Designing an antibody Fv against a Marinobacter GGDEF domain-containing protein

The binder covers a surface where several helices flank a patch of strands and loops on a GGDEF domain-containing protein from an unclassified Marinobacter. Acidic, basic and hydrophobic side chains all share this face. Every structure and outcome here is a computational prediction, and none comes from a binding experiment.

Target sequence: MLKVRNGKSQERLVFVLRDDSARRRENERLSWEASHDPLTQLLNRRAFGLGLDKALLEAGQNKVATVMCLIDLDHFKPVNDKGGHLTGDELLRRLADLLRQTVRQSDTVARLGGDEFGILLPSCGMECAEALAERIRAGIEVLVVEHEGEDYSVTASIGLAQINPTDTSTKAIMARADEGSYLAKGRGRNQVVLMSGA

Starting Fv: VH: EVKLVESGGGLVKPGGSLKLSCAASGFTFSDYWMSWVRQSPEKRLEWVAEVNQDGSEKYYPDTVTGRFTISRDNAKNILYLEMSSLRSEDTAMYYCTRTHRPDSDGSYFGYWGQGTLVTVSA VL: DILLTQSPASLSASVGETVTITCRASENVGNKVAWYQQKQGKSPQLLVYNGWYDAEGVPSRFSGSGSDTQFSLKINTLQPEDFGTYYCQHFYDLPTTFGGGTKLEIK

In silico complex, binder last:
């Protein structure tokens, strides 16, 4: 508490500001934790879902072309099993940095869980999205984390789904992108698959 | 629509053999892993076999390893399960599934047939 | 093998109620859990995968949650057609295993 003399109004202003600052910092921390992944500091799956809801609504209203990109890492479990949990975590952090550096400010980037990442690309058609996804795939392919003299690396199987005004739910969009990543894995992994909308 | 239709179940004596079939339609069969999952009379579910897209990788739990063989014919869109040295504990409803194998070591089962009953009884 | 323990084993509830079914894994499985619904006389049907991803065609009243070793399936505003048995399943490692099931009876 401040000591005050001719600053009775200063004293009142200082009291009000000090009384609110700790509460404001705690509310900001809780808001951040509710929307971000603690390991990578990307958005979490809840925040991604809200972004997907918004993108679907905007597709119906403004005819904005948004593409969802689902990234599923190839061979991530062996990195944890052989390199240990800390090695897997470092790989995920490095991947998150790569994603931040590759996407635009307007893009949404999130960790959905484990070894899966989601990206929303507003104002981006499928050709634009494919080019970006290929840059991400190539960047992931050359990432290497060293632990105790051993090198660990992964590749990514990536599915792309355009968000259409006719989509009935965000579940359908997620399923389409997820199907793309699954097909990429079946076709040899380390590739991008574009899913045609129906 | 995805359709999976099993056949070939029936009554067999212990030590006997049986071959199950599953006819698949409504999707590109060769793009997907396929599996067999069984349900005991006590309603417990157990995965018993899976095979990758071209048939080159096959996986089984210890309970059936060496006795069951999964295979597929991608030209005919048919999945098979050959069962030998059958035991009473193999009595179950056998379901054909279109399988999703993420880059983990396990699988989940997106589409199921109606099942075919196998009863192993003396 | 990874064991899944479902609770409760059976549950009675009225139409319109909200129910929660739980599944506990003996080891950390990340988000690699699926949920299935089996109506009497029918085959199982996928409801949820990767912990919270809804399968195609699943009503919005079904939602999955949890991670690591604790997972839940929540059914909001129970409908008459929700009667049946619910199974959890992990797909983190081989062998892939299922929980023992939860039978949901509508009163």
């Amino acid at each position: 508490m401040l000591k005050v003399r001719n600053g009775k109004s200063q004293e009142r202003l200082v009291f009000v500001l000090r009384d609110d600052s700790a509460r404001r910092r705690e509310n900001e921390r809780l808001s951040w934790e509710a929307s971000h992944d603690p390991l990578t500091q990307l958005l979490n799956r809840r925040a991604f879902g809200l972004g997907l809801d918004k993108a679907l609504l905007e597709a119906g209203q403004n005819k904005v072309a948004t593409v969802m990109c689902l990234i599923d890492l190839d061979h991530f479990k062996p990195v944890n099993d052989k390199g240990g949990h800390l090695t897997g975590d470092e790989l995920l952090r490095r991947l998150a940095d790569l994603l931040r550096q590759t996407v635009r400010q307007s893009d949404t980037v999130a960790r959905l869980g484990g070894d899966e990442f989601g990206i929303l690309l507003p104002s981006c058609g499928m050709e634009c999205a494919e080019a970006l996804a290929e840059r991400i795939r190539a960047g992931i392919e050359v990432l290497v984390v060293e632990h105790e003299g051993e090198d660990y690396s992964v590749t990514a199987s990536i599915g792309l789904a355009q968000i259409n005004p006719t989509d009935t739910s965000t579940k359908a969009i997620m399923a389409r992108a997820d199907e793309g990543s699954y097909l990429a894995k079946g076709r040899g992994r380390n590739q991008v698959v574009l899913m045609s909308g129906a | 629509e995805v359709k999976l239709v099993e056949s070939g179940g029936g009554l067999v004596k212990p030590g006997g053999s049986l071959k199950l079939s599953c006819a698949a339609s409504g999707f590109t069969f060769s793009d997907y892993w396929m599996s067999w999952v069984r349900q005991s009379p006590e309603k417990r579910l157990e995965w018993v076999a899976e095979v990758n897209q071209d048939g080159s990788e096959k996986y089984y739990p210890d309970t059936v390893t060496g006795r069951f063989t999964i295979s597929r014919d991608n030209a005919k869109n048919i999945l098979y399960l050959e069962m030998s040295s059958l035991r009473s504990e193999d009595t179950a409803m056998y379901y054909c599934t279109r399988t999703h194998r993420p880059d983990s070591d396990g699988s989940y089962f997106g589409y199921w047939g109606q099942g075919t009953l196998v009863t192993v009884s003396a | 093998d990874i064991l899944l323990t479902q609770s409760p084993a059976s549950l009675s509830a009225s139409v319109g109620e909200t129910v929660t079914i739980t599944c506990r894994a003996s080891e950390n499985v990340g988000n690699k859990v699926a949920w299935y619904q089996q109506k009497q006389g029918k085959s199982p049907q996928l409801l949820v995968y990767n912990g919270w991803y809804d399968a195609e065609g699943v009503p919005s009243r079904f939602s999955g949650s949890g991670s690591d070793t604790q997972f839940s399936l929540k059914i909001n505003t129970l409908q008459p057609e929700d009667f049946g048995t619910y199974y959890c399943q992990h797909f983190y490692d081989l062998p892939t295993t299922f929980g023992g099931g939860t039978k949901l009876e509508i009163k």

Heavy and light chain residues carry the prefixes H: and L:, and target residues have none. Numbering runs sequentially along each chain, without an antibody scheme. Each variant is built on the running best and compared with it, beginning with the starting Fv.

1. H:Asp31Gln, L:Asn31Thr and L:Trp52Val together are predicted to impair binding. In the starting design, H:Asp31 in CDR-H1 forms a salt bridge with Arg187 and rests on Leu183, L:Asn31 in CDR-L1 grazes Gly113 and Glu116, and L:Trp52 in CDR-L2 lies against Arg45 and Met174. The variant cannot be placed reliably on the target, so its contacts are unknown. Losing a charge or a broad aromatic face could each be costly, but the mutations cannot be separated. The starting design remains the running best.

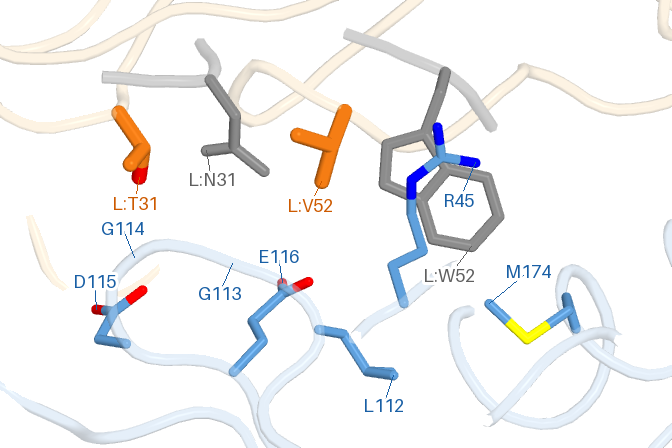
L:Trp52Val and L:Asn31Thr near Arg45, Gly113, Glu116 and Met174, with old side chains in gray, new ones in orange and target residues in blue. Dashes in these pictures mark polar contacts in a single prediction; the description keeps to bonds found in a majority of the models.

2. H:Tyr32Lys, L:Gly30Met and L:Tyr53Trp are predicted to improve binding. In CDR-H1, H:Tyr32 hydrogen-bonds to Glu179 and packs against it, Tyr182 and Leu183; lysine trades this for a salt bridge with Glu179. L:Gly30 has no lasting contact, whereas methionine reaches Phe76, Gly114 and Asp115. L:Trp53 keeps the tyrosine's Glu116 hydrogen bond and Met174 contact, and its larger ring extends to the strand residues Leu70 and Leu112. Better charge pairing and more buried hydrophobic surface plausibly outweigh losses elsewhere, including the H:Asp31 bridge to Arg187. All three mutations are carried forward.

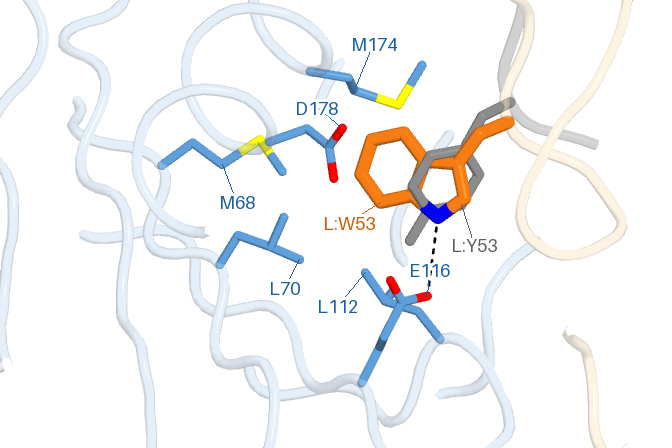
L:Tyr53Trp with Leu70, Leu112, Glu116 and Met174.

3. With H:His100Gly and L:Asn28Tyr, the predicted effect is strongly positive. H:His100 in CDR-H3 leans on Tyr182, while glycine only brushes that ring and Asp178. Its neighbor H:Arg101, however, gains a salt bridge with Asp72, and H:Asp103 no longer sits against the like-charged Asp74. L:28 touches His85 as either residue. Glycine may let CDR-H3 settle into a better electrostatic fit, although this pair does not isolate its effect. Both mutations join the running best.

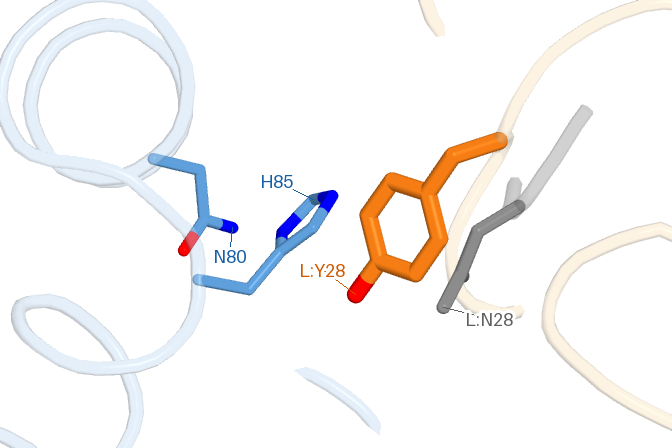
L:Asn28Tyr beside Asn80 and His85.

4. L:Asp54Glu alone leaves predicted binding about the same. Either acid at this CDR-L2 position packs against Lys171 and forms a salt bridge with it, so the extra methylene seems to add little here. The running best keeps aspartate.

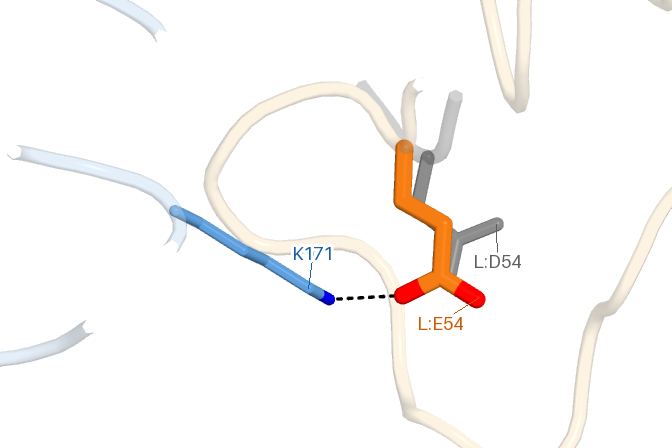
L:Asp54Glu next to Lys171.

5. The H:Gly100Leu variant is predicted to bind more weakly. Leucine restores packing on Tyr182, which glycine hardly reaches, but H:Arg101 loses its salt bridges with Asp72 and Glu116. As with the original histidine, a bulky residue here coincides with the arginine missing Asp72. This suggests that room or backbone freedom at H:100 is worth more than a direct contact. Glycine stays.

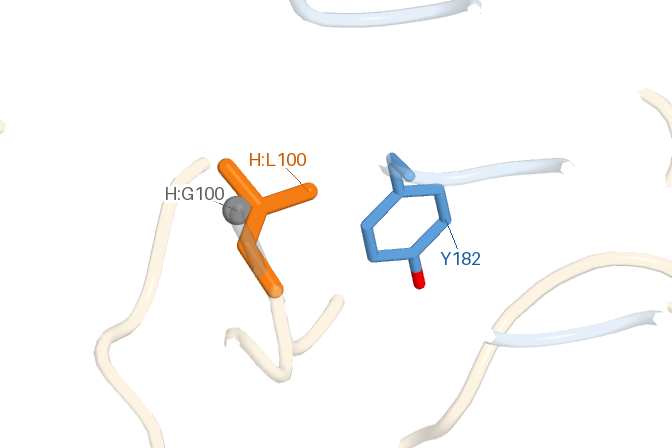
H:Gly100Leu beside Tyr182.

6. L:Leu94Tyr makes no appreciable difference to predicted binding. Neither side chain at this CDR-L3 position holds a contact with the target, and L:Met30 slips off Asp115 without evident cost. The running best is unchanged.

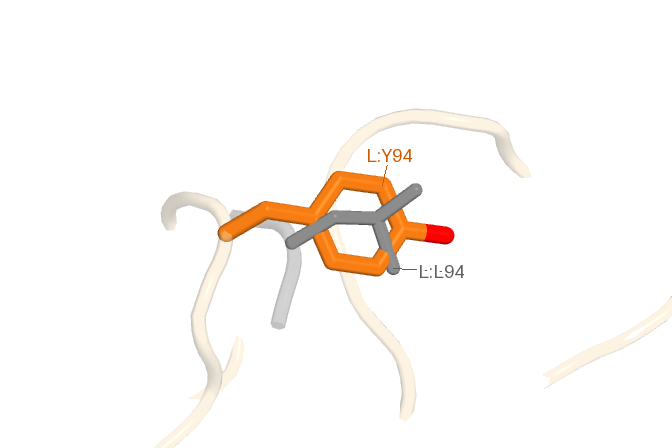
L:Leu94Tyr, with no target residue close enough to draw.

7. Combining H:Gly100Ile, L:Tyr28Gly and L:Tyr92Lys gives a variant that ranks far lower. No trustworthy complex emerges, so only the old contacts can guide us. L:Tyr28 rests on His85, and L:Tyr92 in CDR-L3 rests on Lys77, where another lysine could be repelled. Isoleucine also puts bulk back at H:100, as leucine does in variant 5. Any of these might contribute, and none is kept.

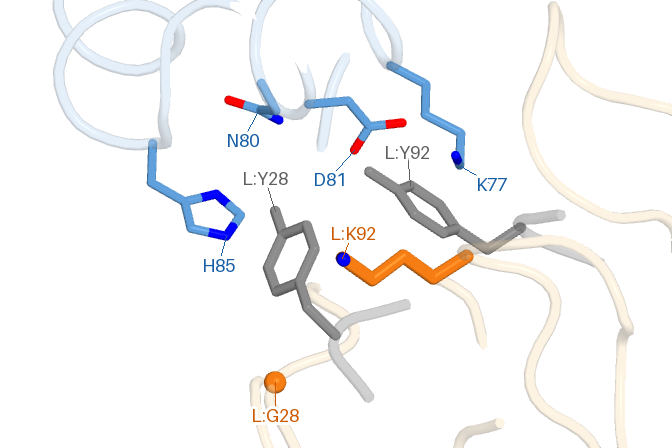
L:Tyr92Lys and L:Tyr28Gly near Lys77, Asn80, Asp81 and His85.

8. H:Thr99Asn is predicted to improve binding. Both residues at this CDR-H3 position make a backbone hydrogen bond with Tyr182, so the direct contact does not explain the gain. Elsewhere, H:Arg101 picks up packing on Ser181 and L:Trp52 on Met174, while L:Asp54 loses its bridge to Lys171. Replacing a beta-branched residue may subtly reseat the loop. Asparagine is carried forward.

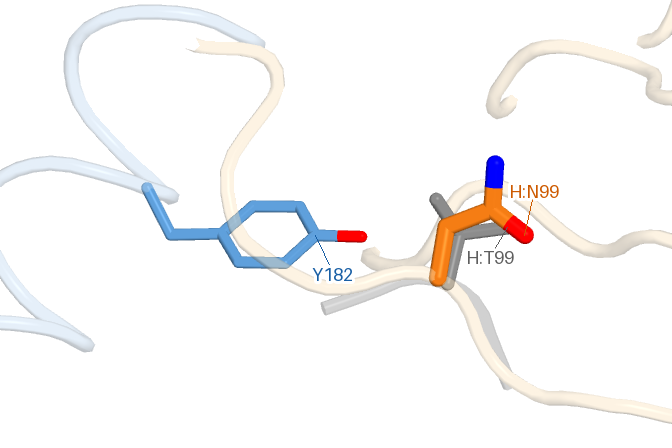
H:Thr99Asn beside Tyr182.

9. With L:Tyr28Asn, L:Asp54Glu and L:Leu94Tyr, the design is predicted to bind more tightly. L:28 returns to its original asparagine and still touches His85, and L:94 remains clear of the target. L:Asp54 now scarcely reaches Lys171, and the longer glutamate restores the salt bridge. L:Asn31 also gains packing on Gly113 and a hydrogen bond to Glu116. The mutations at L:54 and L:94 are each neutral on the earlier background, so the gain may reflect the new context, the reversion or the combination. All three enter the running best.

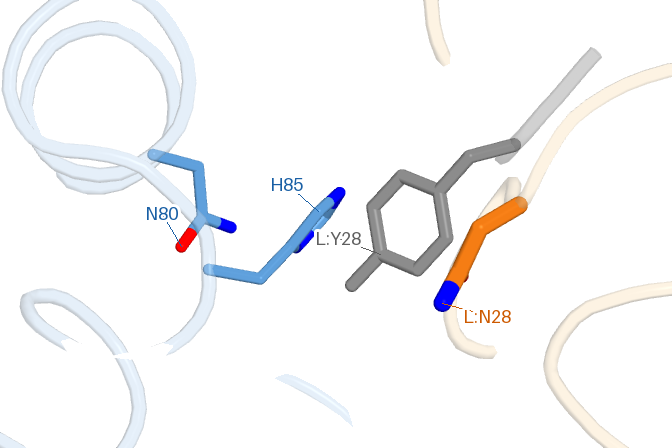
L:Tyr28Asn beside Asn80 and His85.

10. H:Arg101Lys, H:Tyr108Phe and L:Asn50Ile are predicted to impair binding severely. Lysine retains the arginine's salt bridges with Asp72, Glu116 and Asp178, and H:108 gives up only a glancing contact with Asp178. Isoleucine in CDR-L2 cannot make the hydrogen bond from L:Asn50 to Glu116. L:Asn31 also lets go of Glu116, and H:Gly100 loses a backbone hydrogen bond with Tyr182. A weakened polar network around Glu116 is a reasonable reading, but no single mutation can be blamed. The running best stands.

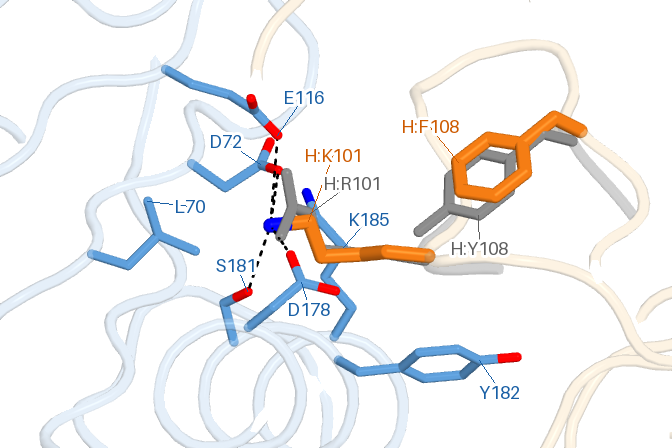
H:Arg101Lys and H:Tyr108Phe with Asp72, Glu116, Asp178, Ser181 and Tyr182.

11. For the reversion H:Lys32Tyr, the predicted effect is strongly negative. Tyrosine still packs on Tyr182, but offers Glu179 a neutral hydrogen bond and packing in place of a salt bridge. H:Pro102 also loses contact with Lys185. This isolates one mutation from variant 2 and suggests that the positive charge matters, perhaps more so with H:Asp31 also near Glu179. Lysine is retained.

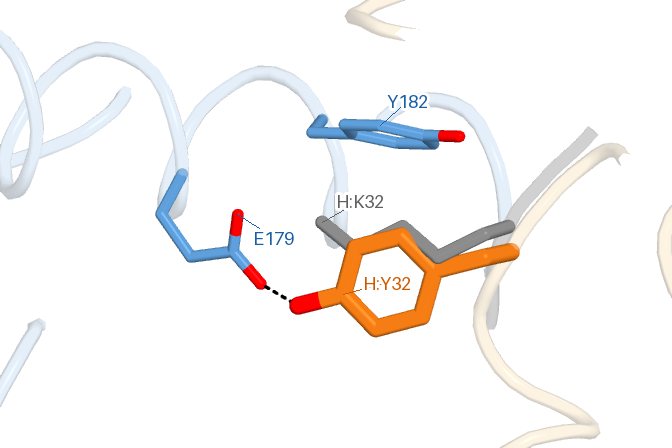
H:Lys32Tyr with Glu179 and Tyr182.

12. H:Arg101Glu ranks far lower than the running best. Glutamate still packs against Ser181, Tyr182 and Lys185, but it brings a negative charge up to Asp72, Glu116 and Asp178, all salt-bridge partners of the arginine. Turning attraction into repulsion is the likely cause, and a new hydrogen bond from the framework residue L:Tyr49 to Asp178 does not make up for it. Arginine stays.

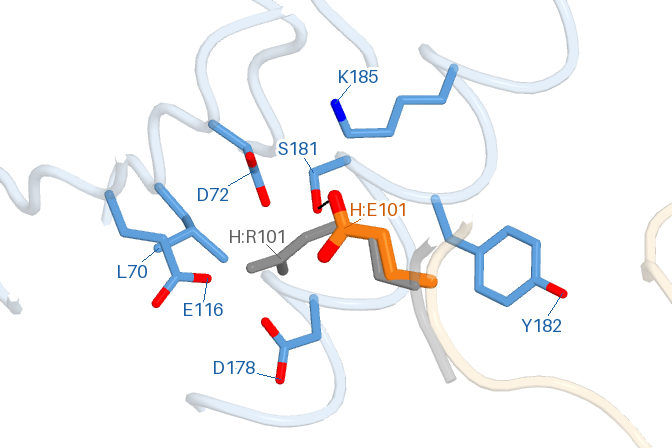
H:Arg101Glu among Asp72, Glu116, Asp178, Ser181, Tyr182 and Lys185.

13. H:Asn99Tyr, L:Lys32Leu and L:Glu56Phe yield a variant predicted to bind much more weakly. Its position on the target is too uncertain to read contacts from. Leucine cannot reproduce the salt bridge between L:Lys32 in CDR-L1 and Asp115. The new aromatic rings might also crowd Tyr182, where H:Asn99 makes its backbone hydrogen bond, and Ala172, where L:Glu56 rests. These possibilities remain unresolved, and the mutations are dropped.

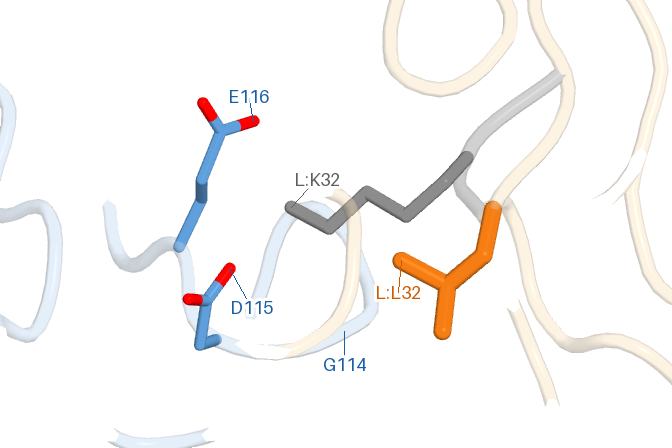
L:Lys32Leu near Gly114, Asp115 and Glu116.

14. H:Arg101Tyr, L:Met30Ile and L:Glu54Tyr are predicted to impair binding greatly. H:Tyr101 lies against Tyr182, Lys185 and Gly186 and hydrogen-bonds to the Lys185 backbone, leaving the acidic cluster without the arginine's charge. L:Ile30 keeps Gly114 but loses Phe76, and L:Tyr54 trades the Lys171 salt bridge for a faint touch. The lost charge at H:101 fits variant 12, though all three mutations give something up. None is adopted.

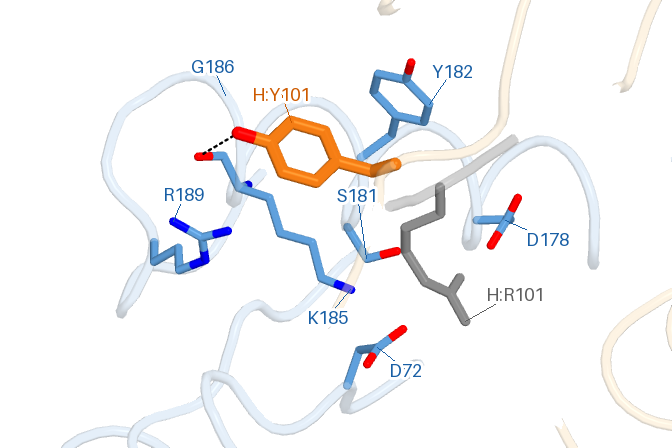
H:Arg101Tyr with Asp72, Asp178, Tyr182, Lys185 and Gly186.

The best design overall is variant 9, which has a confidently modelled interface and is predicted to bind far more tightly than the start. It carries H:Tyr32Lys, H:Thr99Asn, H:His100Gly, L:Gly30Met, L:Tyr53Trp, L:Asp54Glu and L:Leu94Tyr.

Final Fv: VH: EVKLVESGGGLVKPGGSLKLSCAASGFTFSDKWMSWVRQSPEKRLEWVAEVNQDGSEKYYPDTVTGRFTISRDNAKNILYLEMSSLRSEDTAMYYCTRNGRPDSDGSYFGYWGQGTLVTVSA VL: DILLTQSPASLSASVGETVTITCRASENVMNKVAWYQQKQGKSPQLLVYNGWWEAEGVPSRFSGSGSDTQFSLKINTLQPEDFGTYYCQHFYDYPTTFGGGTKLEIK

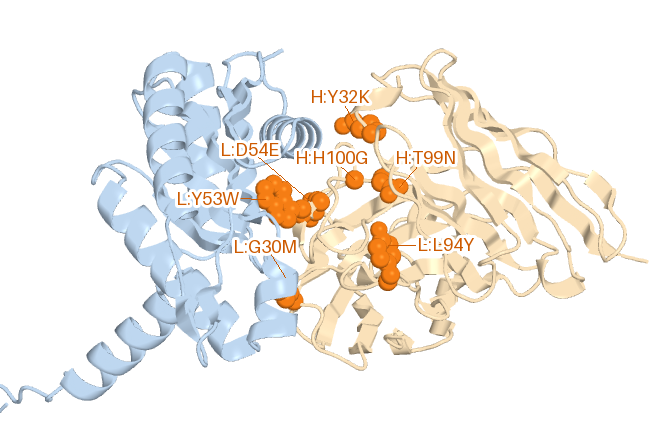
The final complex, with the target in pale blue, the binder in pale orange and side chains that differ from the start as orange spheres.

For this target, the predictions most clearly favor positive charge facing its acidic residues: arginine at H:101 for Asp72, Glu116 and Asp178, and lysine at H:32 for Glu179. They also favor glycine at H:100 and asparagine at H:99, where CDR-H3 runs along Tyr182.

Support is less direct for the light chain, whose influential mutations come in groups. The preferred design puts tryptophans at L:52 and L:53 over Leu112 and Met174, methionine at L:30 against Phe76, asparagines at L:31 and L:50 toward Glu116, and lysine at L:32 by Asp115. Acidic residues meet the target's lysines, with L:Glu54 at Lys171 and H:Asp105 and L:Asp93 at Lys77. L:94 appears tolerant.

The predictions argue against an acid at H:101, bulk at H:100 and, more tentatively, hydrophobic replacements for the residues that pair with Asp115 and Glu116.